# Nanobody design against UPF0235 protein D8676_09925

The target is UPF0235 protein D8676_09925, from Alphaproteobacteria.

Target sequence: MTACYRTRPDGLDLFVRLTPKSSVEAIDGLQETADGATHLAVRVRPVPEKGAANAALEKLLAKRLGLPKRAVSVVAGSTSRLKTVRLTGDAAELAEAVDAAIRLAEQGKGR

Starting nanobody, numbered sequentially rather than by an antibody scheme: QVQLQESGGGLVQPGGSLRLSCAASGFTFSTYFMRWYRQAPGEEREFVAFITDDGDYINYADSVKGRFTISRDNGKNTLYLQMNSLKPEDTAVYFCVANNEDSDKSWGQGTQVTVSS

A model of the two together, with the target as the first chain:
């Protein structure tokens, strides 16, 4: 299965479906969009105004993946629910970290 | 400067258990993300387990899930890896690894774990 990301020489581009204005902040696992693309579903608390939801997404991913803040940036879809988040670092290690986070999120759904 | 010293490795029979410790100094341990990696002879380093600075998120490699438990004691500046149901394929040097929001990874010297079949 193609994962919700694409590797790059200096990192990984992660495809996210962001739900803002949530009562919780969480990585929910893989979801398929209406067009059949696979994305990582993520919920954050802030409203989607003035970049607040994007900043919360970046912070959540940095913590969950154990990355420096500078290594996580929304690079596309800044005003869209469907976003590309660029992760900077060793691509193989980033892919393993994302895969582990997906497995943990899918485990919480009652495996 | 980040200092990490692993201990607790040794020789154990298949099915046995070991507990690794990593003593940390030279930094504010409670603000650092911590990991265990391992490396068998002739192979690349392999991710084993991850724990956030406050311990609220934990991830494992599939190969060790259900058998290994990562934990930390921020009061003692110590990271742990409890390894149960050990298999020969777990034989490796195990490394304690640390970073925070602003830094790249720092690595310990490693401790040898040998599971003899």
């Amino acid at each position: 299965m193609t994962a919700c990301y694409r590797t790059r020489p200096d990192g990984l581009d992660l495809f996210v479906r962001l739900t803002p204005k949530s009562s919780v902040e969480a990585i929910d696992g893989l979801q398929e969009t209406a067009d059949g693309a696979t994305h990582l579903a993520v919920r954050v608390r802030p409203v989607p105004e003035k970049g607040a939801a994007n900043a919360a997404l970046e912070k959540l991913l940095a913590k969950r993946l154990g990355l420096p803040k500078r290594a996580v940036s929304v690079v596309a879809g800044s005003t869209s629910r469907l976003k590309t988040v660029r992760l900077t670092g060793d691509a193989a290690e980033l892919a393993e970290a994302v895969d582990a986070a997906i497995r943990l999120a899918e485990q919480g759904k009652g495996r | 400067q980040v200092q990490l010293q692993e201990s607790g490795g040794g020789l154990v029979q298949p099915g046995g258990s070991l507990r690794l410790s990593c003593a940390a100094s030279g930094f504010t341990f409670s603000t650092y993300f911590m990991r265990w990696y391992r490396q068998a002879p002739g192979e690349e380093r392999e991710f084993v387990a991850f724990i956030t600075d406050d311990g609220d998120y934990i991830n494992y490699a599939d190969s060790v899930k259900g058998r290994f438990t990562i934990s930390r004691d921020n009061g003692k500046n110590t990271l742990y890896l409890q390894m149960n149901s050990l298999k020969p394929e777990d034989t490796a040097v195990y490394f304690c690894v640390a970073n925070n929001e602003d830094s790249d990874k720092s690595w310990g010297q490693g401790t040898q774990v040998t599971v003899s079949s």

All structures and binding effects described here come from computation, not from experiment.

## 1. Design D104E

D104E, in CDR3, makes predicted binding much weaker than for the starting nanobody, which serves as the reference. Binder D104 forms a salt bridge with target R70. Glutamate keeps the charge and adds a methylene, yet the variant has no reliable docked position. The extra reach may fit poorly in this setting, but the contacts do not explain so large a loss.

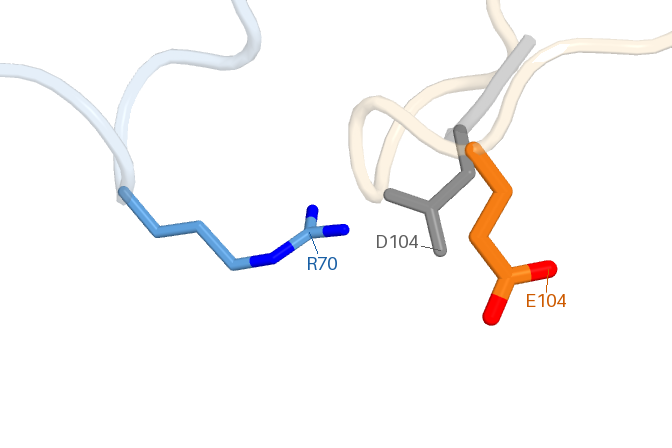
D104E laid onto the earlier design's pose, with the old side chain gray, the new one orange and target R70 blue. These views use one predicted model apiece and draw its polar contacts as dashes; the discussion ignores those that don't recur across predictions.

## 2. Design N100V

With N100V, also in CDR3, the nanobody is expected to be a much weaker binder, so the reference stands. Binder N100 only grazes target P68, and the valine variant cannot be placed with confidence. With so little direct contact at stake, one possibility is that the β-branched valine disturbs the loop's shape.

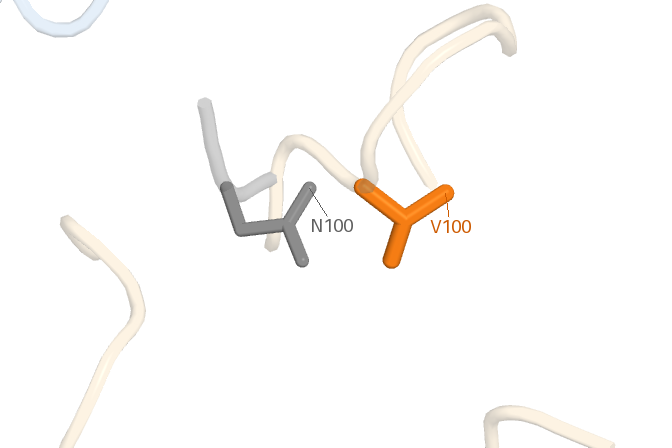
N100V laid onto the earlier pose, with no target residue near enough to draw.

## 3. Design N99R

The N99R design is predicted to bind far more weakly and is set aside. In the reference, N99 of CDR3 hydrogen-bonds to the backbone of target G66. Arginine can also donate hydrogen bonds, but it is probably too long for this close approach to the target loop, and no convincing complex emerges.

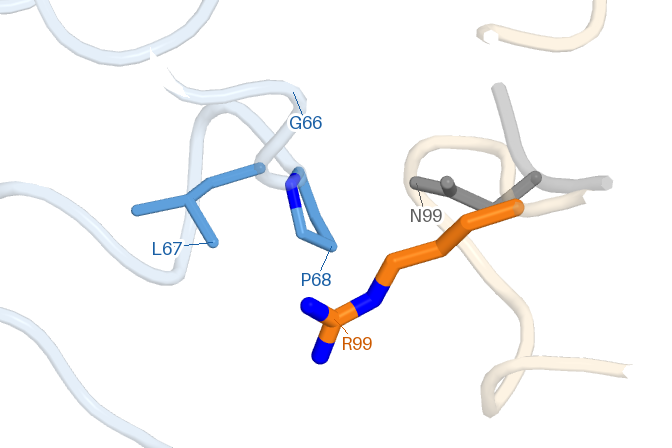
N99R beside target G66, L67 and P68.

## 4. Design F33K/S103A

Predicted binding is much weaker with F33K/S103A, and neither replacement is kept. F33 of CDR1 rests against target K63 and G66, while S103 of CDR3 lightly brushes target P68 and R70. The variant's placement is uncertain. Trading an aromatic ring for a positive charge beside target K63 is a plausible cause, although the two replacements cannot be judged separately here.

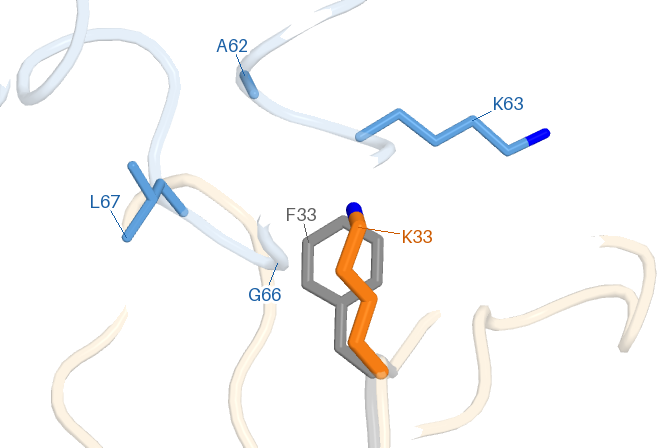
F33K laid onto the earlier pose, near target A62, K63, G66 and L67.

## 5. Design R35E

R35E, in CDR1, is expected to give a far weaker binder, leaving the reference unchanged. Binder R35 donates hydrogen bonds to the backbone of target L65 and G66. Glutamate is shorter and cannot donate to carbonyl oxygens, which may be why the variant finds no well-defined binding mode.

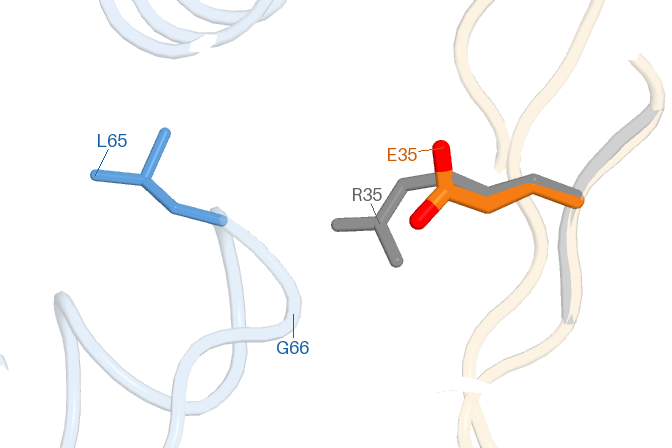
R35E overlaid on the earlier pose, with target L65 and G66.

## 6. Design N100S

The N100S design is predicted to bind more tightly and becomes the reference. Like the asparagine before it, binder S100 hardly meets target P68. The difference appears farther along CDR3, where D102 gains a salt bridge with target K69. The benefit thus seems indirect: a small polar residue may let the loop settle in a way that valine does not.

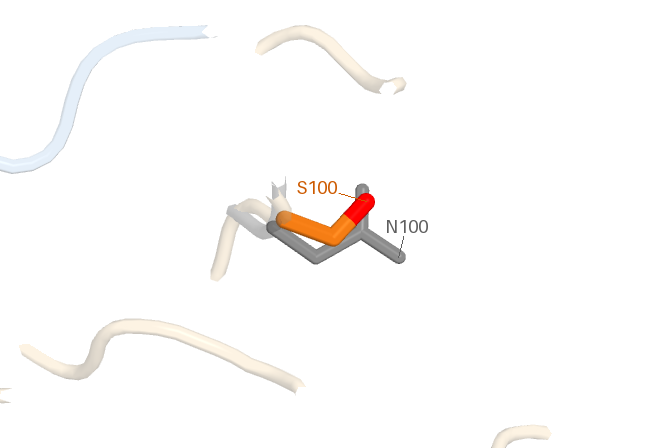
N100S, with no target residue close enough to be shown.

## 7. Design R35L

R35L leaves predicted binding much weaker than for the N100S reference and is dropped. Binder R35 lies against target G66 and hydrogen-bonds to the backbone there and at L65. With leucine, no dependable complex is obtained. Since both an acidic and a hydrophobic replacement fare poorly, the site probably needs arginine's reach and hydrogen-bond donors.

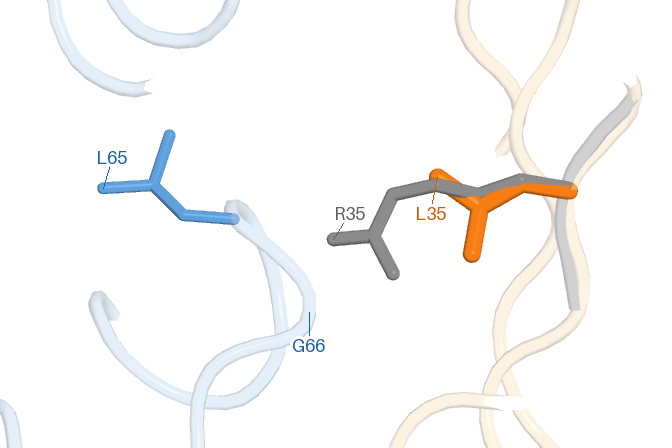
R35L laid onto the earlier pose, next to target L65 and G66.

## 8. Design Y57D

With Y57D, in CDR2, the nanobody is predicted to bind far more weakly, so tyrosine stays. Binder Y57 leans on target R64 and L104, whereas the aspartate variant has no clear docked position. Aspartate could in principle pair with the arginine, but a broad ring covering the nonpolar parts of these side chains appears to matter more.

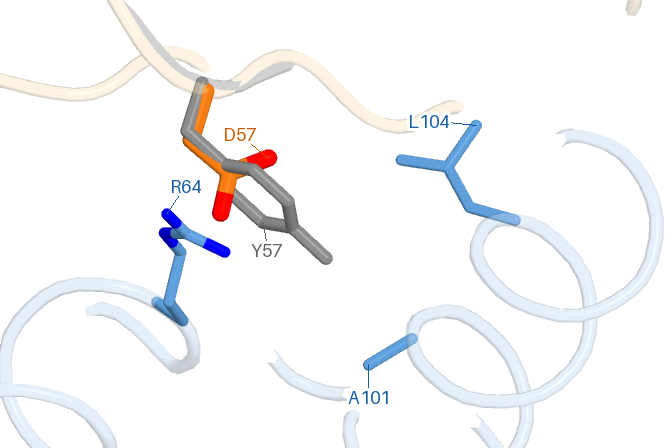
Y57D overlaid on the earlier pose, with target R64, A101 and L104.

## 9. Design F33I

The F33I design is expected to be a much weaker binder and is not retained. The ring of binder F33 covers target K63 and G66, and with isoleucine the modelled complex becomes unreliable. Because glycine leaves the backbone exposed, a flat ring may fit there more closely than a branched aliphatic group.

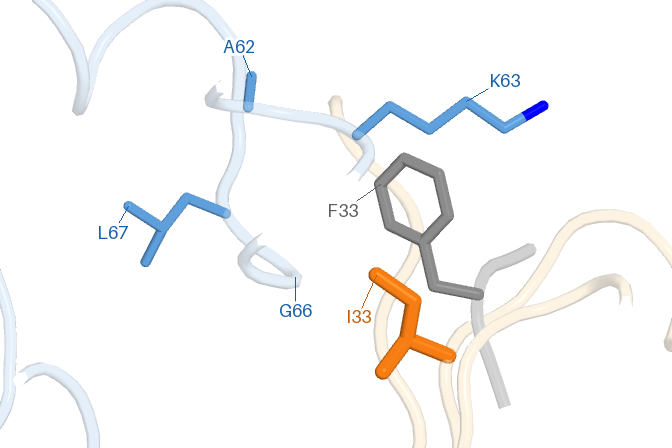
F33I facing target A62, K63, G66 and L67.

## 10. Design D102L

Predicted binding becomes far weaker with D102L, and the reference holds. Leucine cannot form the salt bridge that D102 of CDR3 makes with target K69, and the variant is not docked with any certainty. A hydrophobic side chain is probably a poor match for the positively charged patch at target K69 and R70.

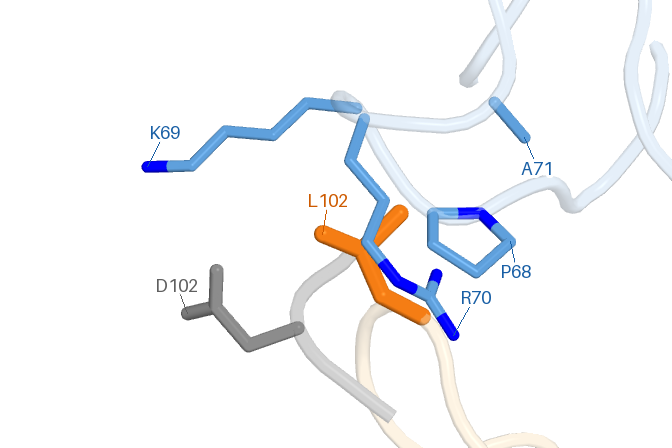
D102L laid onto the earlier pose, near target P68, K69, R70 and A71.

## 11. Design F33S

F33S gives a design predicted to bind much more weakly, so phenylalanine remains. Serine is small and polar, and it likely leaves bare the surface of target K63 and G66 that binder F33 covers. No trustworthy arrangement of the two proteins results.

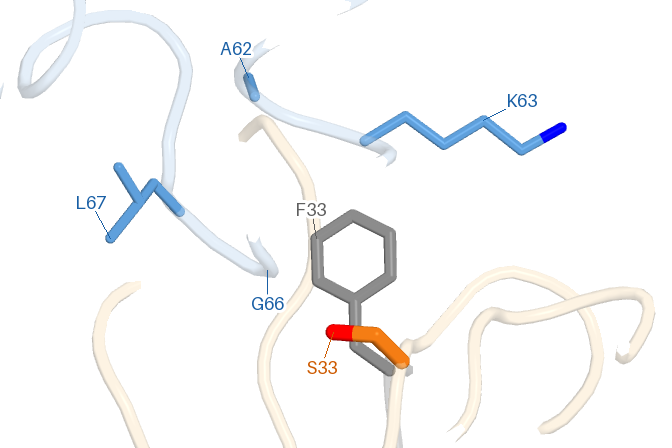
F33S with target A62, K63, G66 and L67.

## 12. Design T52N

Predicted binding is essentially unchanged by T52N, in CDR2, and the replacement is not carried forward. Binder T52 sits against target K63, which N52 only skims, and binder D56 loses its salt bridge to that lysine. In return, binder F47 and F50 gain contact with target E93 and L65, respectively, and binder Y57 hydrogen-bonds to target R64. The gains and losses appear to cancel.

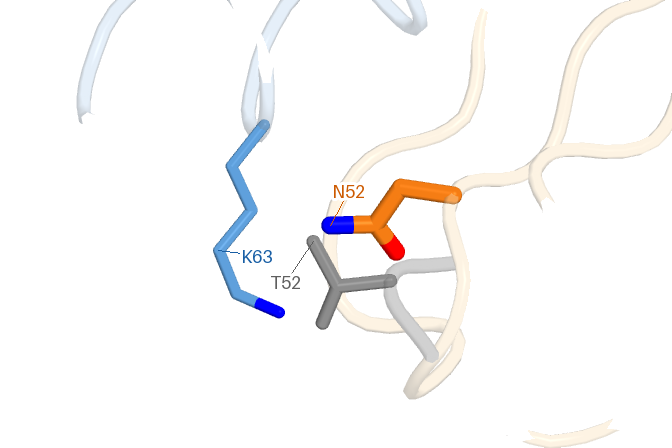
T52N beside target K63.

## 13. Design F33L

The nanobody carrying F33L is expected to be a far weaker binder, and the reference stays. Leucine preserves hydrophobic bulk where binder F33 meets target K63 and G66, yet it yields no credible pose. Taken with isoleucine and serine, this suggests that the ring's size and flatness matter beyond hydrophobicity alone.

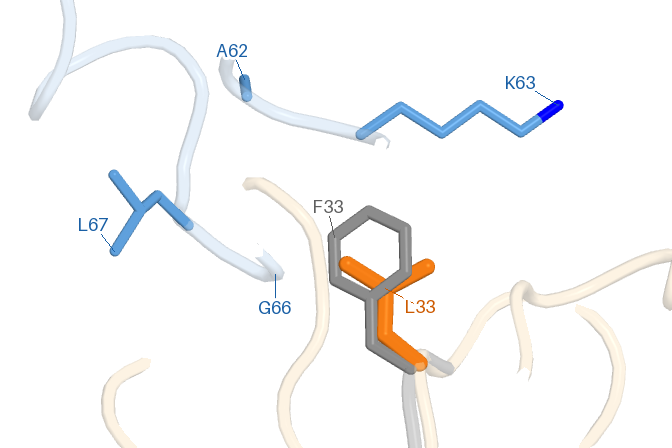
F33L near target A62, K63, G66 and L67.

## 14. Design Y57F

Y57F makes predicted binding stronger and joins N100S in the reference. Binder F57 keeps the ring against target R64, though the contact with target L104 drops away in this model. Elsewhere, binder R35 and framework F47 come to lie against target E93, with R35 forming a salt bridge, while binder T52 and D56 lose their contacts with target K63. The hydroxyl seems dispensable, and removing it may let the nanobody shift toward target E93.

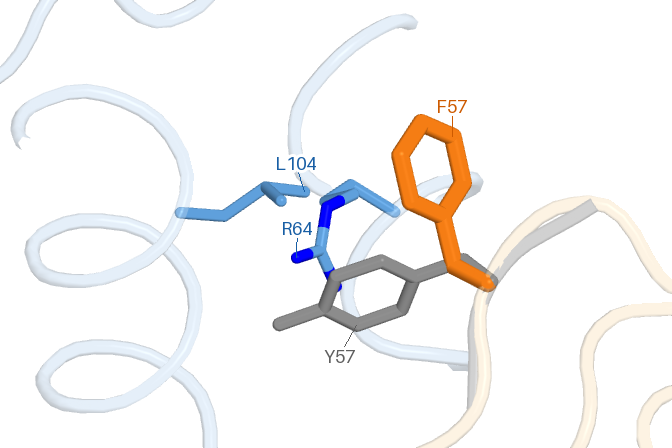
Y57F with the old binder laid onto the new pose, showing target R64 and L104.

## 15. Design S103W

The S103W design is predicted to bind far more weakly than the Y57F/N100S reference and is discarded. Binder S103 makes only glancing contact with target P68 and R70, and the tryptophan variant has no assured placement. The large indole may crowd the target loop or displace the neighbouring CDR3 salt bridges.

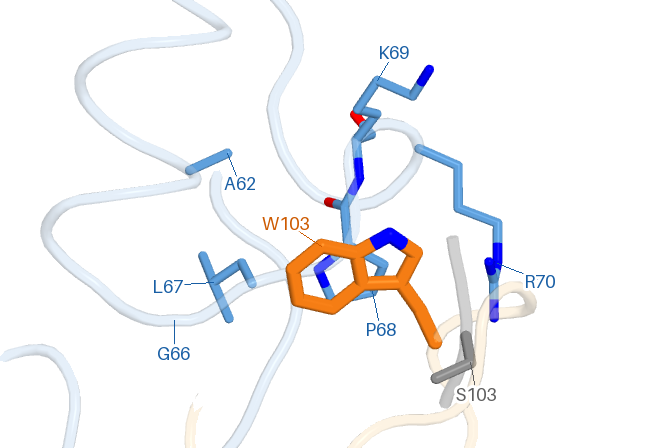
S103W laid onto the earlier pose, with target A62 and G66 through R70.

## 16. Design D54E/D104E

With D54E/D104E, the nanobody is expected to be a stronger binder, and both replacements are kept. In CDR2, the salt bridge from D54 to target K63 gives way to a marginal contact from E54. In CDR3, E104 retains the salt bridge with target R70 and also lies against that residue.

D104E alone makes predicted binding much weaker in the starting nanobody, so its effect appears to depend on the surrounding sequence. The present gain cannot be assigned to either replacement alone.

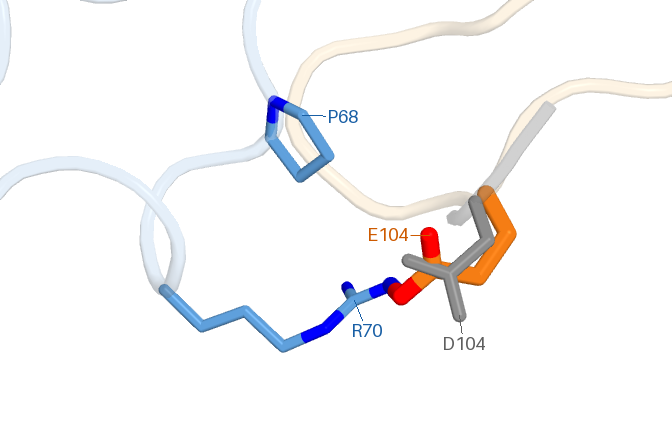
D104E beside target P68 and R70.

## What the target wants from a binder

The best design is D54E/Y57F/N100S/D104E. It is predicted to bind far more tightly than the starting nanobody, and its interface is modelled with confidence.

Final sequence: QVQLQESGGGLVQPGGSLRLSCAASGFTFSTYFMRWYRQAPGEEREFVAFITDEGDFINYADSVKGRFTISRDNGKNTLYLQMNSLKPEDTAVYFCVANSEDSEKSWGQGTQVTVSS

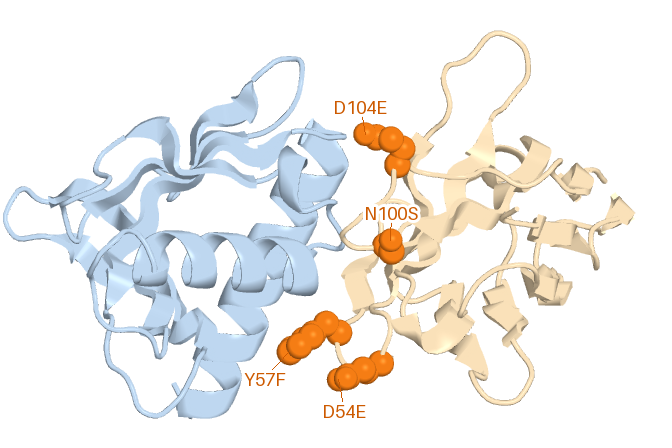
The whole final complex, with the target pale blue, the binder pale orange and the side chains that differ from the start as orange spheres.

The predictions favor a close fit to the backbone around target G66. This calls for a flat ring at binder F33, a long hydrogen-bond donor at R35, which also pairs with target E93, and a compact amide at N99. Smaller or aliphatic residues at binder position 33, glutamate or leucine at 35, and arginine at 99 are all strongly disfavored.

Around this center, the models favor aromatic surface. In the final complex, binder F57 meets target R64 and L104, binder F50 covers target L65 and G66, and binder F47 rests on target E93. Of these, only position 57 is varied, and there phenylalanine is preferred to tyrosine, with aspartate far behind.

Acidic partners appear to suit the target's basic residues: binder D53, D102 and E104 pair with target K63, K69 and R70, respectively, while binder E101 makes a backbone hydrogen bond with target K69. Within CDR3, the predictions favor small serines at 100 and 103, and argue against valine at 100, leucine at 102 and tryptophan at 103. Even positions that scarcely touch the target can have a large effect on predicted binding.